The target is a bacterial cytidine deaminase, with this sequence: MIERFEPLLEAARAVTGEFPLSPDGLSAGGVGAAILTAGGNVYTGICIDVSCGIGFCAEHAAIAEMLKHRETQIVAVVAVCEEGVLPPCGRCREFMMQIDRRNADAEVMVAEDTVVKLGSLLPFYWNG

The starting binder is a nanobody, with this sequence: EVQLQESGGGLVQAGGSLRLSCAASGRTDSIAKMGWFRQAPGKEREFVAEIIFLLDPTYYADSVKGRFTISRDNAKNTVYLQMNSLKPEDTAVYYCAANRRGSEEYDYWGQGTQVTVSS

Co-folded model of the target and the binder:
Amino acid sequence: MIERFEPLLEAARAVTGEFPLSPDGLSAGGVGAAILTAGGNVYTGICIDVSCGIGFCAEHAAIAEMLKHRETQIVAVVAVCEEGVLPPCGRCREFMMQIDRRNADAEVMVAEDTVVKLGSLLPFYWNG
Amino acid sequence: EVQLQESGGGLVQAGGSLRLSCAASGRTDSIAKMGWFRQAPGKEREFVAEIIFLLDPTYYADSVKGRFTISRDNAKNTVYLQMNSLKPEDTAVYYCAANRRGSEEYDYWGQGTQVTVSS
């Protein structure tokens, strides 16, 4: 456990908790995410697990909130489920990079004892 | 309402060191980050350094990297700027600034403290 990330982990955990949506096995909240911005603000989000390509990751929801407040620069991001820390999926890595190229320097917690820079998780950005 | 008070400025010889302090008071729970700016006579105010209150990441202007260090004392709502290897071009009024939560821009400013570096 990297101690300095504990407050961001607590923010992500506070929103995490799977709950049913439709009686047909669809759910939300199994993954929670928290993003610290260069403005010093924290935004959180939960995943939405629905069919037909509609659902999205917890990081997407947190990013949408961040963008609503006109912030684009990410300092750190974490996502958690009941079992622990989850690395971002490929779409989330791409999403964060497309928002602001400075996000290559964002710290991403990929395991409880491991923090890396986003740029190392997306070393060959599609546009250049 | 947040009030910022700088201290620690003064006269120092080139190559010397100074430590600036900025104490925040009032509604400090609304502060997300603090930083230092400086303004030399006849020049525009320029960014020097900042620290974000969560995870304590720090950022510096290129002109001061490796020489200046920003830090904070969480218990005292105080931010410090350790300035080493000072040069005459570091001579300026140094301002402490803070942003409120939800803002990307600095909303609160101190009155400034003079730093003079003699050759």

Residues are numbered sequentially along each chain, without any antibody numbering scheme. The site runs from a helix bearing the target's F5 and P7, across the strand residues L36 and V75, to a turn where A38 and G39 lead into G40 and N41. The binder's CDR2 covers the hydrophobic part, while CDR1 and CDR3 meet the turn. All the structures here are models, and every effect on binding is computed from them rather than measured. Each candidate is made from the parent, the best design so far, and compared with it.

In the binder's CDR2, I52 rests on the target's L36 and A38, L55 lies against F5 and L36, and Y59 grazes V75. Would I to V at position 52, L to Y at position 55 and Y to H at position 59 be worth keeping together? No, predicted binding declines sharply. The candidate has no reliable placement on the target. Reshaping the hydrophobic face may spoil its fit, but no single mutation can be blamed.

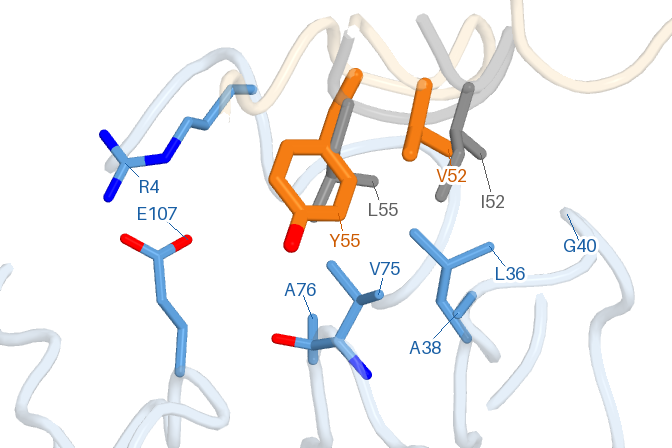
L to Y at position 55 and I to V at position 52 near the target's L36, A38 and V75, with old side chains gray, new ones orange and target residues blue. Only one of the repeated predictions is pictured each time, with dashes for its possible hydrogen bonds; some don't hold up in repeat predictions, and the text doesn't count them.

Now take I to P at position 52, L to T at position 55 and P to Y at position 57, where the binder's proline touches the target's V75. Good idea or bad? Bad, as predicted binding drops steeply. The model cannot settle on a docked arrangement. One plausible cause is that proline and threonine cover L36 less well than the larger aliphatic residues they replace.

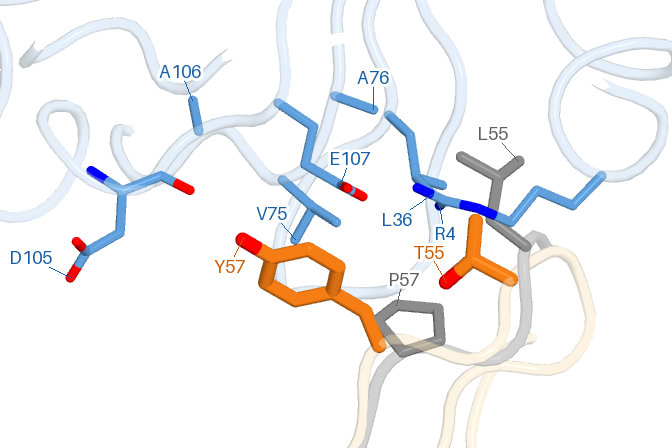
P to Y at position 57 and L to T at position 55, laid onto the parent's pose, near the target's R4, L36, V75 and E107.

In CDR3, the binder's R101 just brushes the target's N41. Could R to K at position 101 give a tighter hold? No, the predicted hold stays similar. Lysine keeps both the charge and the glancing contact, so the interface probably notices little. The parent stays.

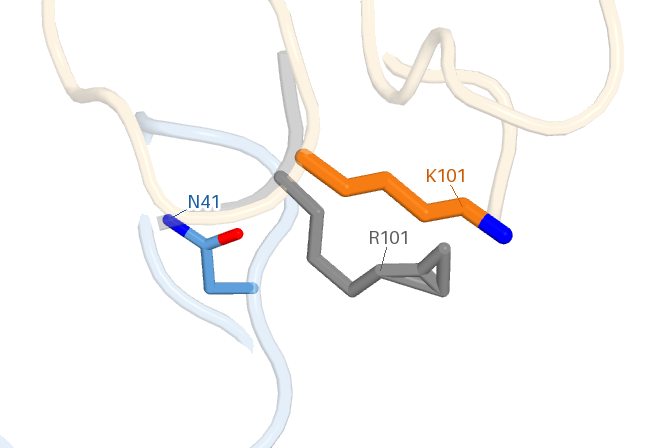
R to K at position 101 beside the target's N41.

In CDR1, the binder's A32 sits against the target's G40, while K33 touches G39 and hydrogen-bonds to the backbone of A38. Do A to Q at position 32 and K to S at position 33 weaken the binder? Yes, it is predicted to be weaker. Its position on the target becomes uncertain. Serine may be too short to reach A38, or glutamine may crowd the turn.

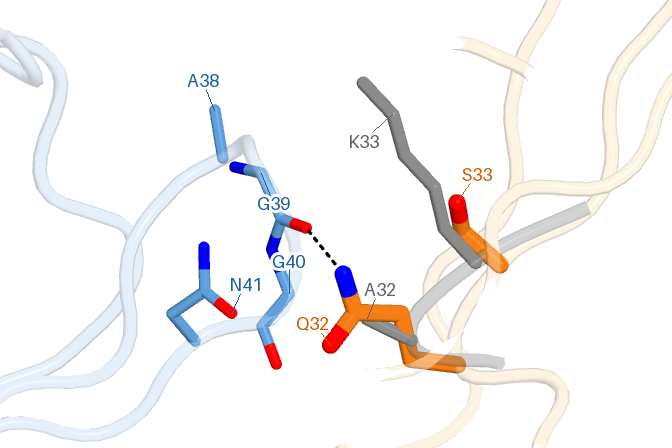
A to Q at position 32 and K to S at position 33 near the target's A38 to N41.

The binder's S103 only skims the target's G39 and N41. Is S to Y at position 103 likely to make it stickier? No, predicted binding is essentially unchanged, and the mutation is set aside. Y103 does hydrogen-bond to N41, but through its backbone, so the ring may add little here.

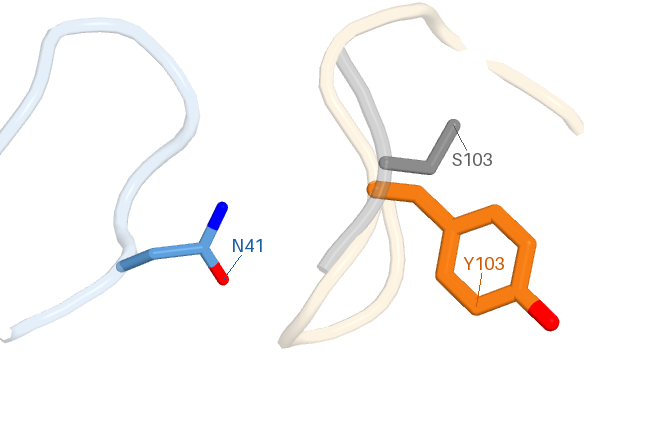
S to Y at position 103 beside the target's N41.

The binder's A32 meets the target's G40, and L54 lies on P7 and L36. With A to L at position 32 and L to Y at position 54, do we have a poorer binder than the parent? Yes, far poorer by prediction. No convincing complex emerges. Both mutations add bulk at existing contacts, so crowding is a reasonable guess.

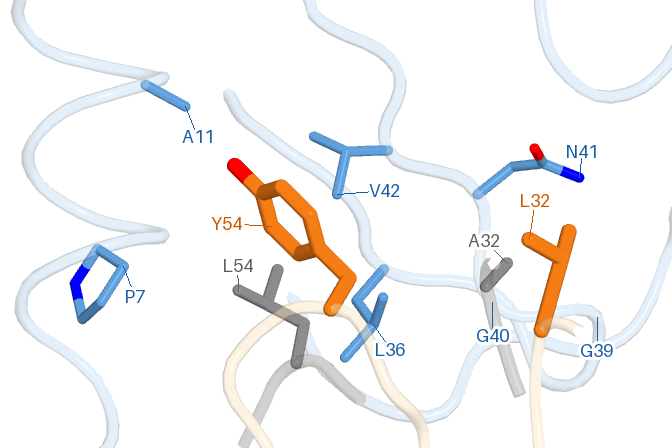
L to Y at position 54 and A to L at position 32 near the target's P7, L36 and G40.

Return to the binder's K33, with its hydrogen bond to the backbone of the target's A38. Would K to R at position 33 be worth keeping on its own? No, predicted binding declines. The candidate cannot be placed with confidence, so there are no contacts to explain why. Preserving the charge is evidently not enough in this parent.

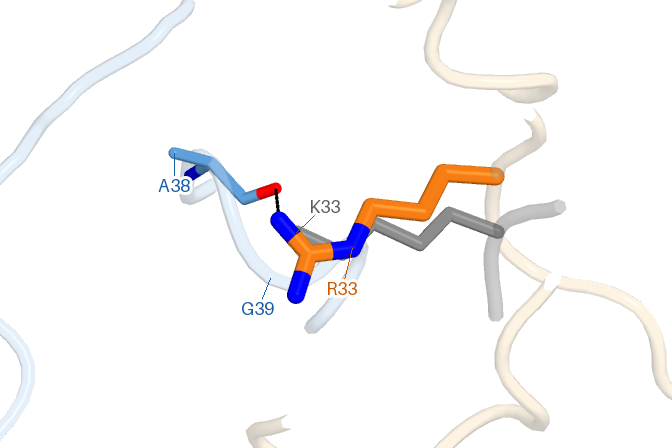
K to R at position 33 beside the target's A38 and G39.

What about Y to L at position 59, where the binder's tyrosine hardly reaches the target's V75: good idea or bad? Neither, really, as predicted binding holds steady. L59 makes no lasting contact. Elsewhere, the binder's I52 gains V75 and L55 gains L8, while N99 loses its hydrogen bond to G39. These shifts may cancel, and the parent stays.

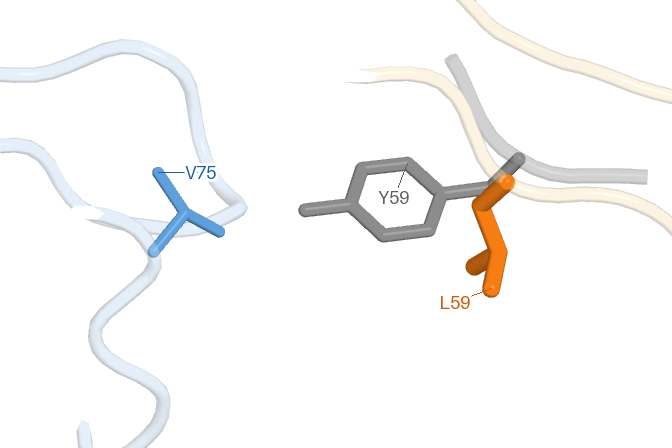
Y to L at position 59 near the target's V75.

The binder's I52 and L54 both cover the target's L36, and the backbone of G102 hydrogen-bonds to N41. Could I to T at position 52, L to Y at position 54 and G to N at position 102 tighten the hold? No, the predicted hold is much looser. The model finds no dependable fit. A polar threonine, a bulky ring or the loss of glycine's flexibility could each be responsible.

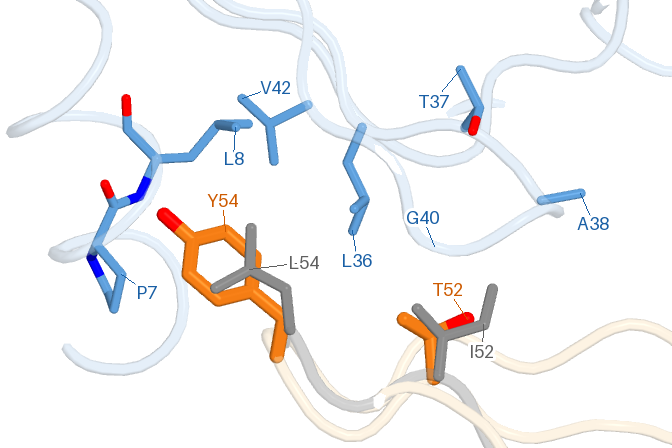
L to Y at position 54 and I to T at position 52 near the target's P7, L36 and A38.

The binder's K33 bonds to the target's A38, L54 touches P7 and L36, and R101 brushes N41. Do K to R at position 33, L to I at position 54 and R to Q at position 101 make a weaker binder? No, it is predicted to be stronger, and it becomes the parent.

R33 now hydrogen-bonds to the backbone of G39, and I54 keeps L36. Q101 lies against N41 and bonds to the backbone of G40 and V42, a job that suits an amide able to both donate and accept. The binder's I52 also gains G40, and the backbone of S103 bonds to N41. Since arginine at 33 was unfavorable alone, the gain probably depends on its companions, though we cannot divide the credit.

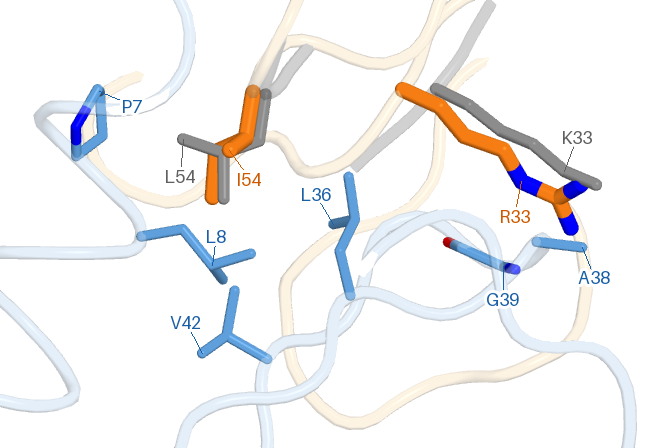
L to I at position 54 and K to R at position 33 near the target's L36, A38 and G39.

In this parent, the binder's P57 has only slight contact with the target's V75. Is P to Y at position 57 likely to make it stickier? Yes, it is predicted to be stickier, and we carry the mutation forward. Y57 spreads over the target's L36, V75, A76 and E107 and hydrogen-bonds to R4 and E107, while the binder's L55 gains P7. Tyrosine seems suited to a hydrophobic patch with a polar rim. Its earlier poor showing may reflect the accompanying mutations at 52 and 55, or the different parent.

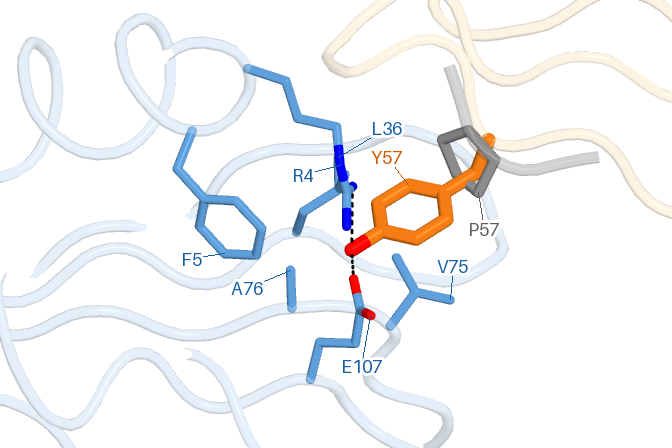
P to Y at position 57 among the target's R4, L36, V75, A76 and E107.

The binder's R33 leans on the target's G39, and Y59 grazes V75. Do R to N at position 33 and Y to D at position 59 give a poorer binder than the parent? Yes, much poorer in the prediction. No trustworthy docking remains. Asparagine may lack the reach for the turn, and aspartate brings a charge near a hydrophobic patch.

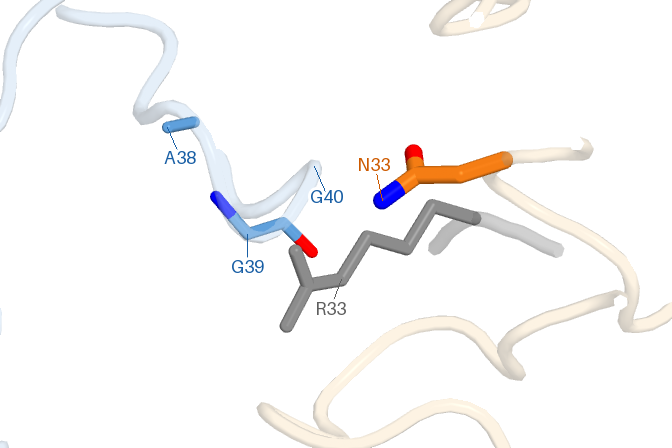
R to N at position 33 near the target's A38, G39 and G40.

The binder's N99 hydrogen-bonds to the backbone of the target's G39. Would N to Y at position 99 be worth adopting? No, predicted binding falls a long way. Y99 scarcely meets G39, the binder's Q101 loses its bonds to G40 and V42, and I54 loses V42. A new bond from Y57 to the backbone of V75 does not compensate. The large ring probably disturbs a close polar fit that the small amide allows.

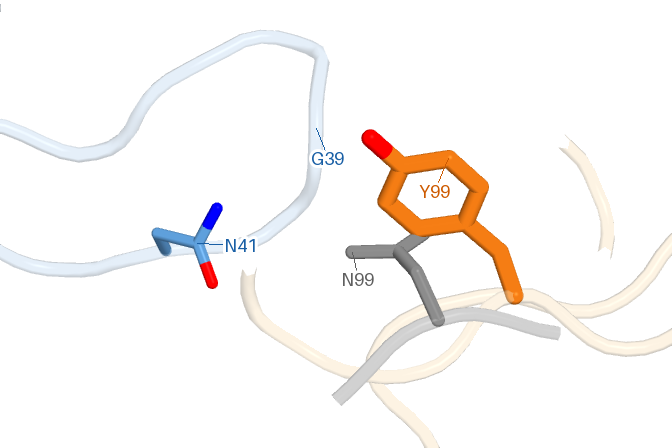
N to Y at position 99 near the target's G39 and N41.

The binder's I52 now covers the target's L36, A38 and G40, I54 covers P7, L36 and V42, and G102 bonds to N41. Try I to V at position 52, I to Y at position 54 and G to S at position 102: good idea or bad? Bad, with a large predicted drop. The binding arrangement is left unresolved. Tyrosine at 54 again appears in a poor candidate, which suggests limited room, although it is never tested alone.

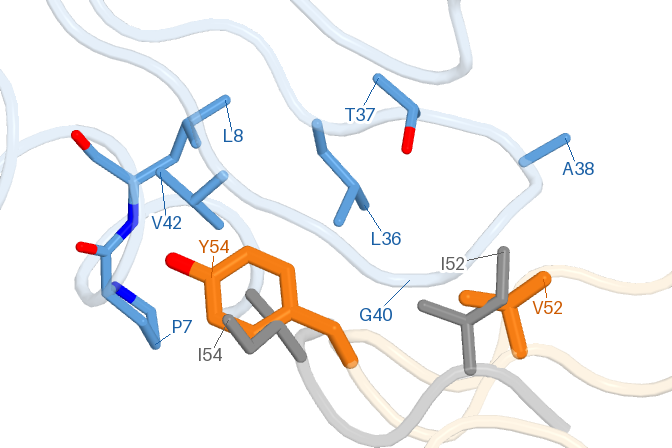
I to Y at position 54 and I to V at position 52 near the target's P7, L36, A38 and V42.

The backbone of the binder's S103 bonds to the target's N41, while the binder's D107 makes no persistent contact. Could S to Y at position 103 and D to Y at position 107 give a tighter hold? Yes, the predicted hold is tighter, and this is our new parent.

Y103 keeps the backbone bond, and Y107 stays clear of the target. The binder's G102 gains a backbone bond to H69, but Q101 loses its bonds to G40 and V42, and E104 comes near the target's like-charged E71. CDR3 may be settling differently, though this mixed exchange does not clearly explain the gain.

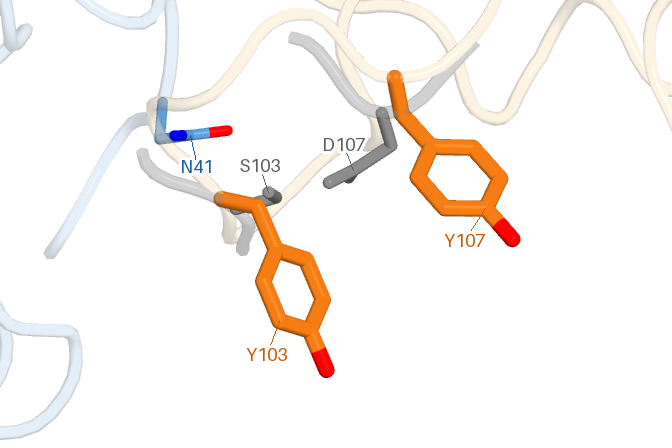
S to Y at position 103 and D to Y at position 107, with the target's N41.

If the binder's Y103 meets the target's N41 through its backbone, does Y to N at position 103 weaken binding? Yes, predicted binding is weaker. The bond to N41 survives, but G102 loses H69, and E104 moves away from E71. The ring may help position the loop in this parent, even though it made no appreciable difference in the starting design.

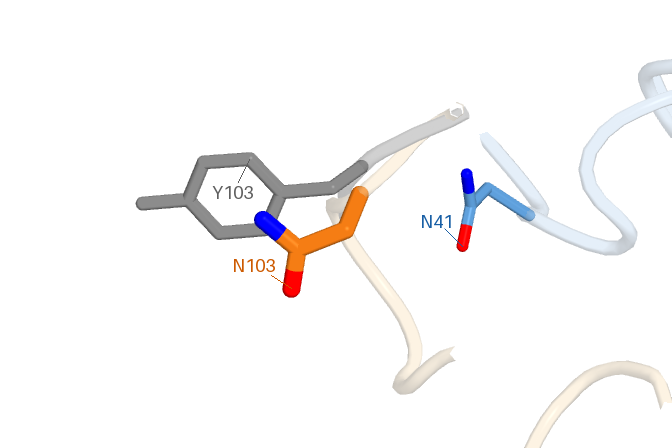
Y to N at position 103 beside the target's N41.

Here the binder's R33 touches the target's G39 and bonds to the backbone of A38. Is R to H at position 33 likely to make it stickier? No, it is predicted to be far less sticky. The model offers no credible placement. Histidine is shorter, stiffer and usually neutral, and may be unable to reach the backbone as arginine does.

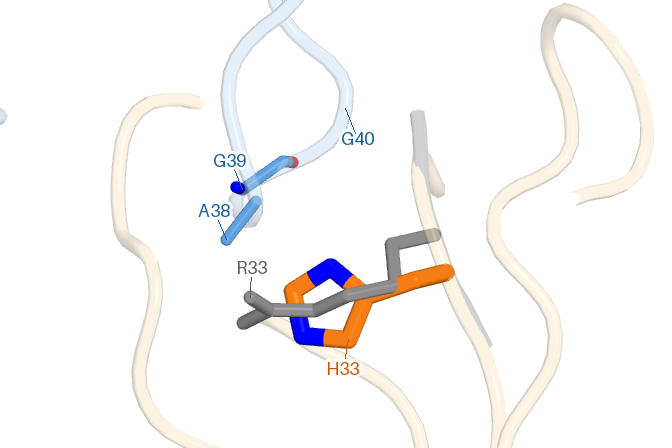
R to H at position 33 near the target's A38, G39 and G40.

The binder's R33 holds the target's turn, Y59 skims V75, and E104 presses against the negatively charged E71. Do R to T at position 33, Y to V at position 59 and E to K at position 104 give a poorer binder than the parent? Yes, a far poorer one is predicted. Where it would sit is unclear. Lysine should suit E71, but any benefit may be hidden by the short side chain at 33.

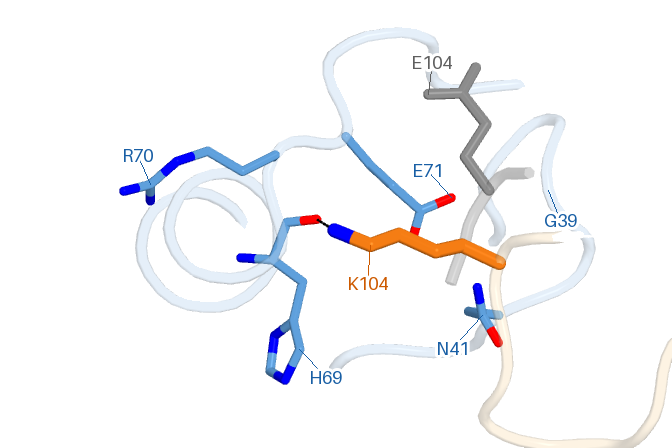
E to K at position 104 near the target's H69, R70 and E71.

The best design overall therefore carries R33, I54, Y57, Q101, Y103 and Y107. It is predicted to bind far better than the start, with moderate confidence in its modelled interface.

Its sequence is: EVQLQESGGGLVQAGGSLRLSCAASGRTDSIARMGWFRQAPGKEREFVAEIIFILDYTYYADSVKGRFTISRDNAKNTVYLQMNSLKPEDTAVYYCAANRQGYEEYYYWGQGTQVTVSS

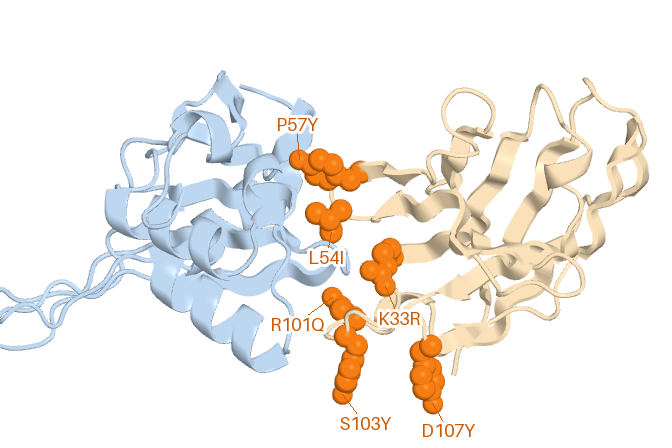
The whole final complex, with the target pale blue, the binder pale orange and side chains that differ from the start as orange spheres.

So what does this target want? The predictions favor aliphatic side chains at binder positions 52, 54 and 55, gathered around the target's L36, and a tyrosine at 57 that covers V75 and A76 while bonding to E107. At the target's turn, they favor a small residue at binder position 32, a long basic one at 33 and asparagine at 99, the last two bonding to exposed backbone. Arginine at 33 fares well only in combination, having arrived with I54 and Q101. In CDR3, they favor keeping G102 and Y103, whose backbones meet the target's N41 and, for G102, H69.

The clearest things to avoid are histidine at 33, tyrosine at 99 and asparagine at 103, each unfavorable alone. Smaller residues at 52, other short ones at 33 and tyrosine at 54 are also suspect, though they appear only alongside other mutations. Whether relieving the charge repulsion between the binder's E104 and the target's E71 would improve predicted binding remains open.